A methionine lies amid the helical site on this target, a DUF2383 domain-containing protein from Bacteroidota. Its flexible, nonpolar side chain sits among alanine and isoleucines, with charged and polar residues around them. The binder is a 113-residue nanobody, numbered sequentially along its chain. Every structure and binding effect here is computed, not measured.

Target: MDQKDYLLREIEKIGMIMSAIRQKLFGGGKDNLSITIQQQRVDLKGMLLHNANLDFDRLMDLDAKGSDEYLSELKGFSVQNIELLAETISDIGHKSDSTTLLEKALQLFEICNLRDRTFSIERENNISKIKSTLQHL

Starting nanobody: QVQLQESGGGLVQPGGSLRLSCAASGTTALFEFAGWYRQAPGKERELVASIFGPDLIFYAESVEGRFTISRDNVKNTLYLQMNSLKPEDTAMYYCRDFEDGSWGQGTQVTVSS

Folding the sequences together gives this model.
Amino acid sequence: MDQKDYLLREIEKIGMIMSAIRQKLFGGGKDNLSITIQQQRVDLKGMLLHNANLDFDRLMDLDAKGSDEYLSELKGFSVQNIELLAETISDIGHKSDSTTLLEKALQLFEICNLRDRTFSIERENNISKIKSTLQHL
Amino acid sequence: QVQLQESGGGLVQPGGSLRLSCAASGTTALFEFAGWYRQAPGKERELVASIFGPDLIFYAESVEGRFTISRDNVKNTLYLQMNSLKPEDTAMYYCRDFEDGSWGQGTQVTVSS
């Protein structure tokens, strides 16, 4: 098997897993909003560990350099997939007004900037939104 | 090497139902991470539904609420129950095992009056 093909398959698999996680956390109607927010963090933690081998508590306890190194040890966490993770954490953080989650999401977006040689307007908009929210908490 | 064989496709009227099956052979650990794709003429192959581990499932927006993915680990078989079929569901349907990366040969679903 070509090493390049294996790497691309792992990246694709993690991307599909992240999309499934986001659908499970954020799918559904308005009537799930407040209760689901509290449960979303618990569910995110379990699904990341079981399906992506990512220890969410460890990630949250690490600094930027440590988070970057940890994510590099995991299979399939490309820049695109780290960005999906950052968006997921950011979405929960905004809904729950969680400084801790928003700061981690910001850190992950900045890791994406460090790894990515191409400017992303969408990523910068997400960063700006997080910084604005943090100013008002 | 995993070998995958889809079945259960056919011609059906709008609003009808079909159940696709994907049988796997050549290995003992199958469909832990797996899914169904479809390809309509002139379009790219797209993910329709996927299953990861015991209870993480994804559906494309176009089929959510109408299609149900499931698996039977004893029979090594992946299923796609398709209800309320529409002409836009017409496509060749493929199963895939995400661990091995294997594809099936496909089964045609045609929805027309």

At the outset, the binder's Leu47 (framework), Phe52 (CDR2) and Phe98 (CDR3) surround that methionine, target Met16. Leu56 and Phe58 in CDR2 cover the helix from target Ser19 to Lys24, and Phe33 in CDR1 rests against target Lys13. In CDR3, Arg96 and Glu99 form salt bridges with target Glu12 and Lys13, respectively. Each candidate is made from, and compared with, the incumbent, the best design so far.

Arg96→Gly + Phe98→Trp, both in CDR3, is predicted to underperform the incumbent by a wide margin. Glycine gives up the salt bridge to target Glu12 and makes no lasting contact. Trp98 still covers Met16 and adds a backbone hydrogen bond to target Arg9. The lost charge pair is a plausible cause, though the bulkier ring may share the blame.

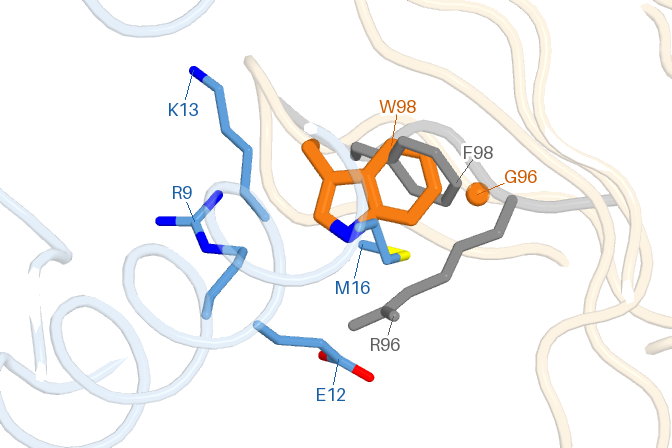
Arg96→Gly + Phe98→Trp beside target Arg9, Glu12, Lys13 and Met16, with old side chains gray, new ones orange and target residues blue. Throughout, dashed lines are the polar contacts of just the one model drawn; the text goes by what most predictions agree on, which may be fewer bonds.

Phe52→Leu, in CDR2, is an affinity-reducing change in the model. The phenyl ring spans target Met16, Ile17 and Ala20, whereas leucine no longer reaches Ala20. Nearby, binder Leu56 trades target Lys24 for Met47. Since both side chains are nonpolar, the patch seems to need the ring's breadth as well as its hydrophobicity.

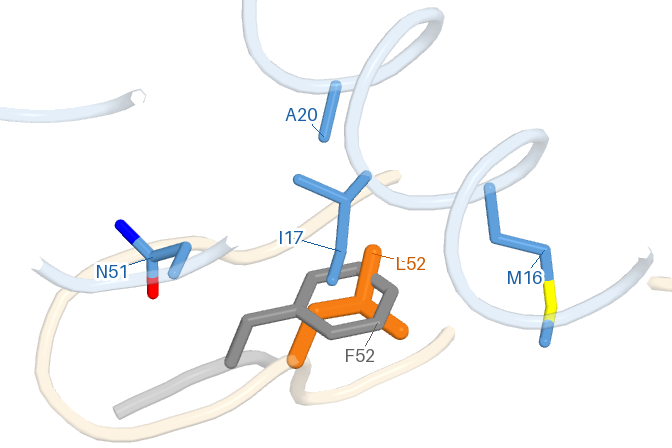
Phe52→Leu with target Met16, Ile17, Ala20 and Asn51.

After Phe58→Val + Tyr59→Asn in CDR2, predicted binding moves downward. Valine keeps target Ala20 and Gln23 but loses Ser19, and the backbone hydrogen bond from position 59 to Gln23 disappears. Farther off, binder Leu47 leaves Met16, Asp100 gains a backbone hydrogen bond to Arg9, and Glu99 comes close to the like-charged target Glu10. The interface appears to shift as a whole, and neither mutation can be singled out.

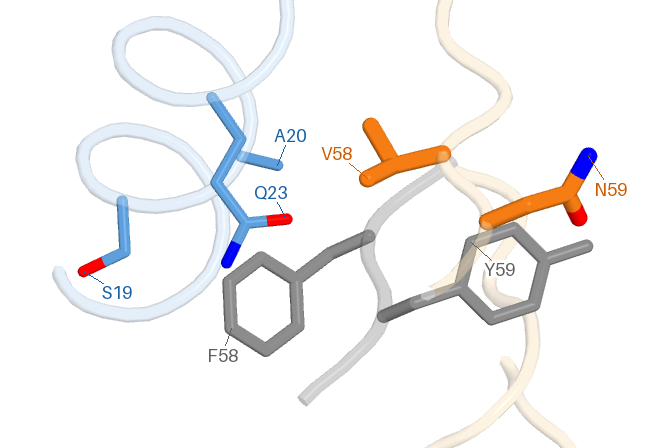
Phe58→Val + Tyr59→Asn with target Ser19, Ala20 and Gln23.

With Phe58→Asn alone, the binder is expected to hold the target far more loosely than the incumbent does. The ring had lain across target Ser19, Ala20 and Gln23. The mutant yields no reliable bound structure, so its contacts are unknown. A small polar amide is presumably a poor substitute for a broad nonpolar face against this helix.

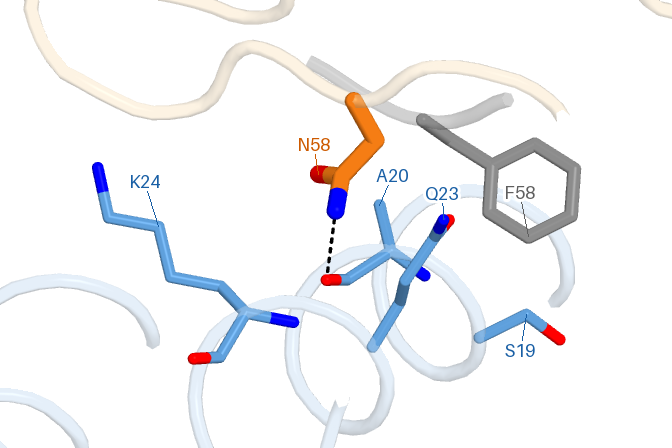
Phe58→Asn with target Ser19, Ala20, Gln23 and Lys24.

Bearing Phe52→Tyr + Asp100→Glu, the binder is predicted to bind less strongly. Tyrosine meets the same target Met16, Ile17 and Ala20 as phenylalanine, and CDR3 position 100 only grazes Arg9 with either acid. The contacts do not explain the loss. Burying a hydroxyl against nonpolar residues could be costly, but this pair does not isolate that effect.

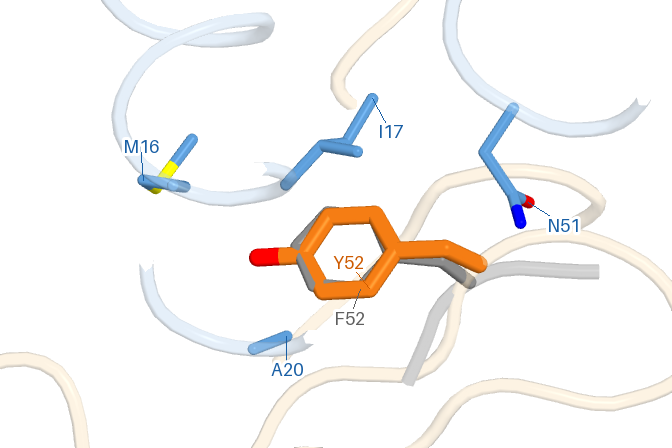
Phe52→Tyr with target Met16, Ile17, Ala20 and Asn51.

Tyr59→Ser + Phe98→Leu outperforms the incumbent in the prediction. Ser59 keeps the backbone hydrogen bond to target Gln23, and Leu98 takes over the ring's contact with Met16. Neither position evidently needs an aromatic side chain. Leucine may fit the methionine more comfortably, but the unchanged partners leave the gain unexplained and unassigned. Both mutations are carried forward in the new incumbent.

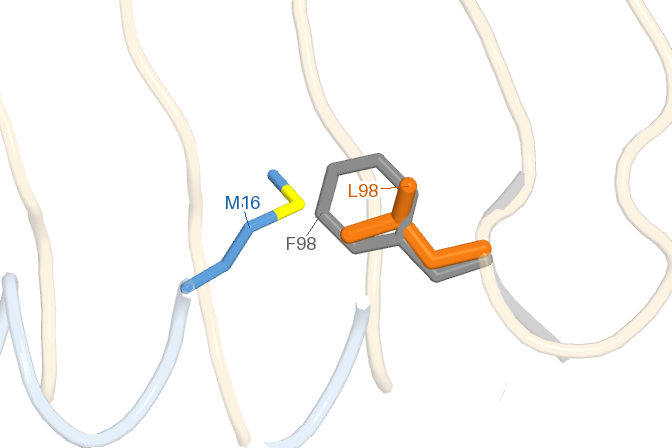
Phe98→Leu against target Met16.

Leu56→Pro + Gly101→Ala sharply reduces computed affinity. Leu56 had bridged target Ala20, Ile21 and Lys24, while Gly101 in CDR3 only brushed Arg9. No dependable complex emerges for this candidate. Proline shortens the side chain and constrains the backbone, which makes it the likelier culprit, although the alanine is not tested separately.

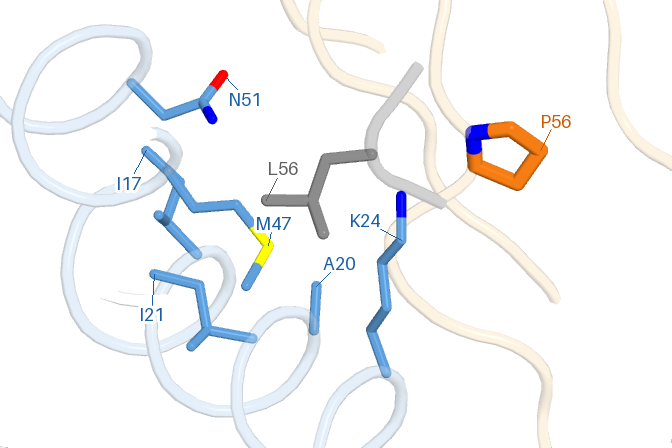
Leu56→Pro, laid onto the earlier design's pose, with target Ile17, Ala20, Ile21, Lys24, Met47 and Asn51.

Modelled binding after Leu56→Met + Leu98→Ser moves steeply downward. Met56 retains target Ala20 and Ile21 and exchanges Lys24 for Met47. Ser98 abandons Met16 for a hydrogen bond to Glu12, and binder Leu47 also loses Met16. New contacts form between binder Tyr37 and target Glu12, Phe33 and Ile17, and Phe52 and Asn51. They seem not to repay the uncovering of Met16, though the mutation at 56 may also contribute.

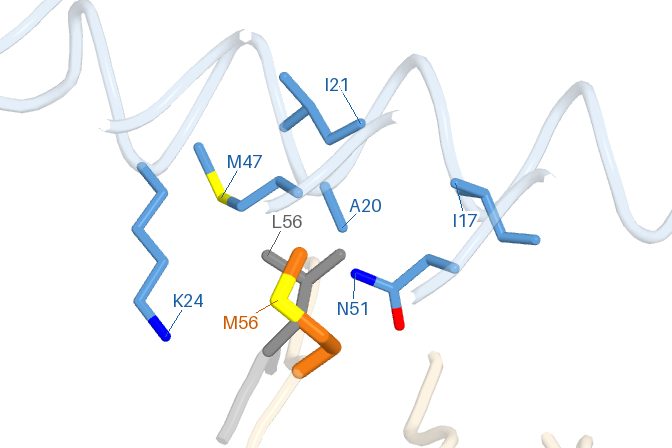
Leu56→Met with target Ile17, Ala20, Ile21, Lys24, Met47 and Asn51.

After Gly53→Arg in CDR2, the binder is expected to grip the target more tightly. Glycine made only a glancing contact with target Asn51. Arginine lies against His50, hydrogen-bonds to that residue's backbone, and makes a backbone hydrogen bond with Asn51. Binder Leu56 also picks up target Met47. A long side chain with a hydrogen-bond donor at its tip appears to suit this polar edge, and the candidate becomes the incumbent.

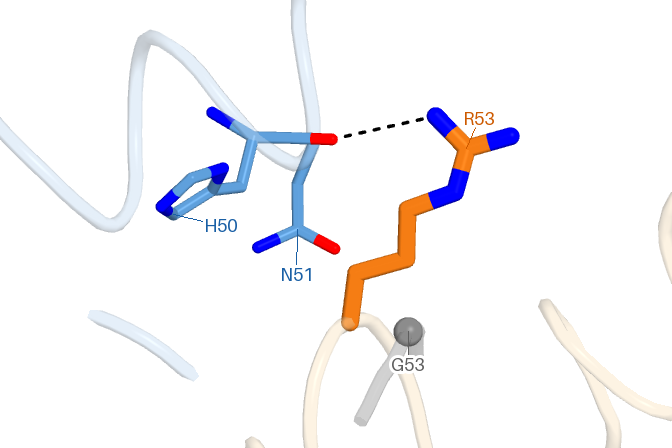
Gly53→Arg with target His50 and Asn51.

With Arg53→Asp, predicted binding weakens. Aspartate still touches target His50 and keeps the backbone hydrogen bond with Asn51, but the bond to the His50 backbone is gone. Binder Glu99 gains a backbone hydrogen bond to target Arg9. The comparison suggests that arginine's reach and donor groups matter, since a short carboxylate cannot donate to a backbone carbonyl. Arg53 stays.

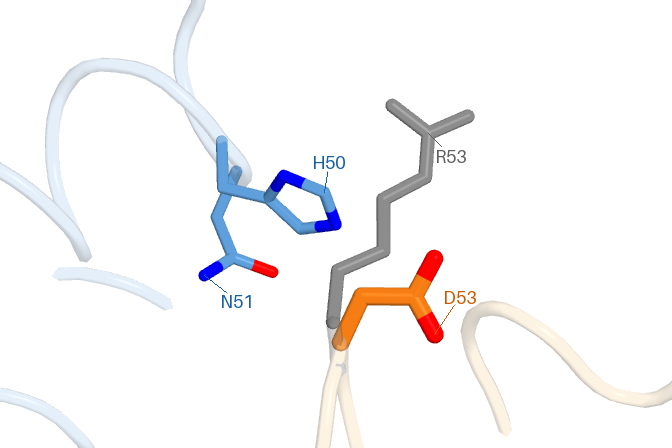
Arg53→Asp with target His50 and Asn51.

Phe33→Arg + Arg53→Ile falls far below the incumbent in the model. Phe33 by now nestles against target Lys13, Ile17 and Asn51. Arginine in its place loses Ile17 and merely skims Lys13, His50 and Asn51, bringing a positive charge near the lysine. Ile53 has only a backbone hydrogen bond with His50, and binder Asp55 gains one with Lys24. Both mutated sites lose packing, so either could drive the drop.

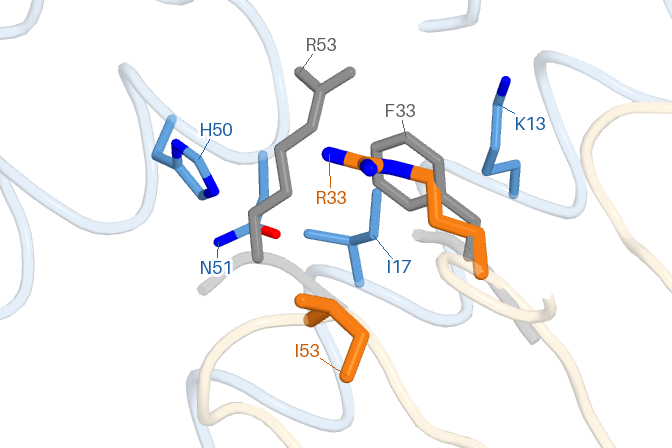
Phe33→Arg + Arg53→Ile with target Lys13, Ile17, His50 and Asn51.

Phe33→Trp + Asp100→Ser is predicted to lower affinity. Tryptophan keeps target Lys13 and Ile17 and now hydrogen-bonds to Asn51, while serine stays as marginal to Arg9 as aspartate was. No lost partner accounts for the result. The larger ring may fit less well, but the removal of the acid cannot be ruled out.

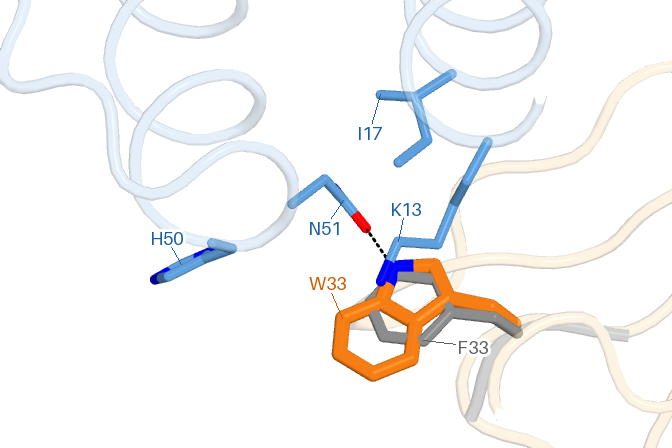
Phe33→Trp with target Lys13, Ile17, His50 and Asn51.

After Pro54→Val in CDR2, computed binding moves neither clearly up nor down. Proline only brushes target His50 in the incumbent, and valine sits more firmly against it. A little extra nonpolar contact at this edge apparently adds little, and proline is kept.

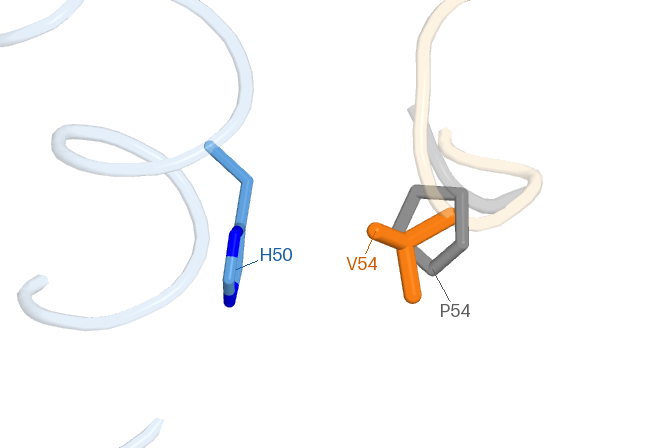
Pro54→Val beside target His50.

With Gly101→Asp, the binder is expected to hold on about as tightly as the incumbent. Aspartate rests against target Arg9, which glycine hardly reached, but forms no salt bridge. Opposite charges that simply lie close at the rim may gain little over their interactions with water. The mutation is not adopted.

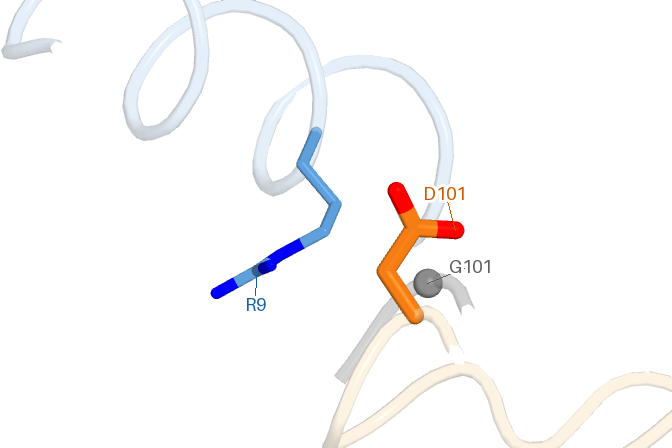
Gly101→Asp beside target Arg9.

Bearing Ala29→Val in CDR1, the binder has essentially unchanged predicted strength. Neither side chain makes sustained contact with the target, so the added methyl groups probably have nothing to work against. Alanine remains.

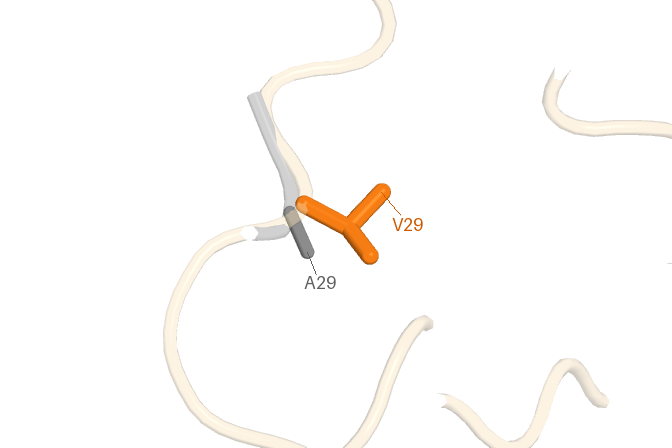
Ala29→Val, with no target residue close enough to be drawn.

Asp100→Tyr roughly matches the incumbent in the prediction, and aspartate is retained. Both residues only graze target Arg9. Tolerance of so large a change in size and charge suggests that position 100 contributes little. That points, without proof, to Tyr52 and Trp33 as the liabilities in the earlier pairs that also mutated it.

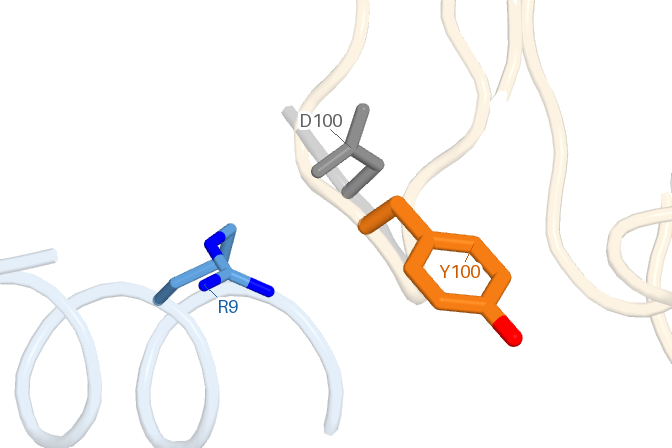
Asp100→Tyr beside target Arg9.

The best design overall carries Gly53→Arg + Tyr59→Ser + Phe98→Leu. It is predicted to bind far better than the starting nanobody, and its interface is modelled with confidence.

Final nanobody: QVQLQESGGGLVQPGGSLRLSCAASGTTALFEFAGWYRQAPGKERELVASIFRPDLIFSAESVEGRFTISRDNVKNTLYLQMNSLKPEDTAMYYCRDLEDGSWGQGTQVTVSS

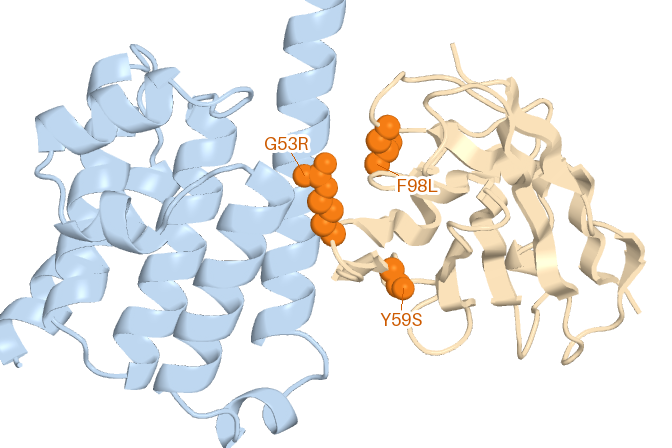
The whole final complex, with the target pale blue, the binder pale orange and the side chains that differ from the start as orange spheres.

The predictions favor a closely fitted nonpolar cover over target Met16, Ile17, Ala20 and Ile21. Binder Leu47 and Leu98 flank the methionine, Phe52 spans it together with Ile17 and Ala20, and Leu56 extends the cover to Ile21, Lys24 and Met47. Phenylalanine is the preferred residue among those tried at 33, 52 and 58, with the clearest evidence from the single mutations at 52 and 58.

Around that core, the favored design pairs binder Arg96 with target Glu12 and Glu99 with Lys13, although neither bridge is tested alone. Position 53 does best with a long hydrogen-bond donor, arginine, reaching the backbone of target His50. At 59, serine is enough to preserve the backbone bond to Gln23. Positions 29, 54, 100 and 101 each tolerate a substitution without a clear predicted gain.

The models argue against shrinking Phe52, putting a small polar residue at 58, or replacing Arg53 with an acid. On the weaker evidence of paired mutations, they also discourage proline at 56, serine at 98, removal of Arg96, a hydroxyl on the ring at 52, and a charged or bulkier residue at 33. In these candidates, hydrogen bonds gained at the margins do not make up for lost coverage of the nonpolar center.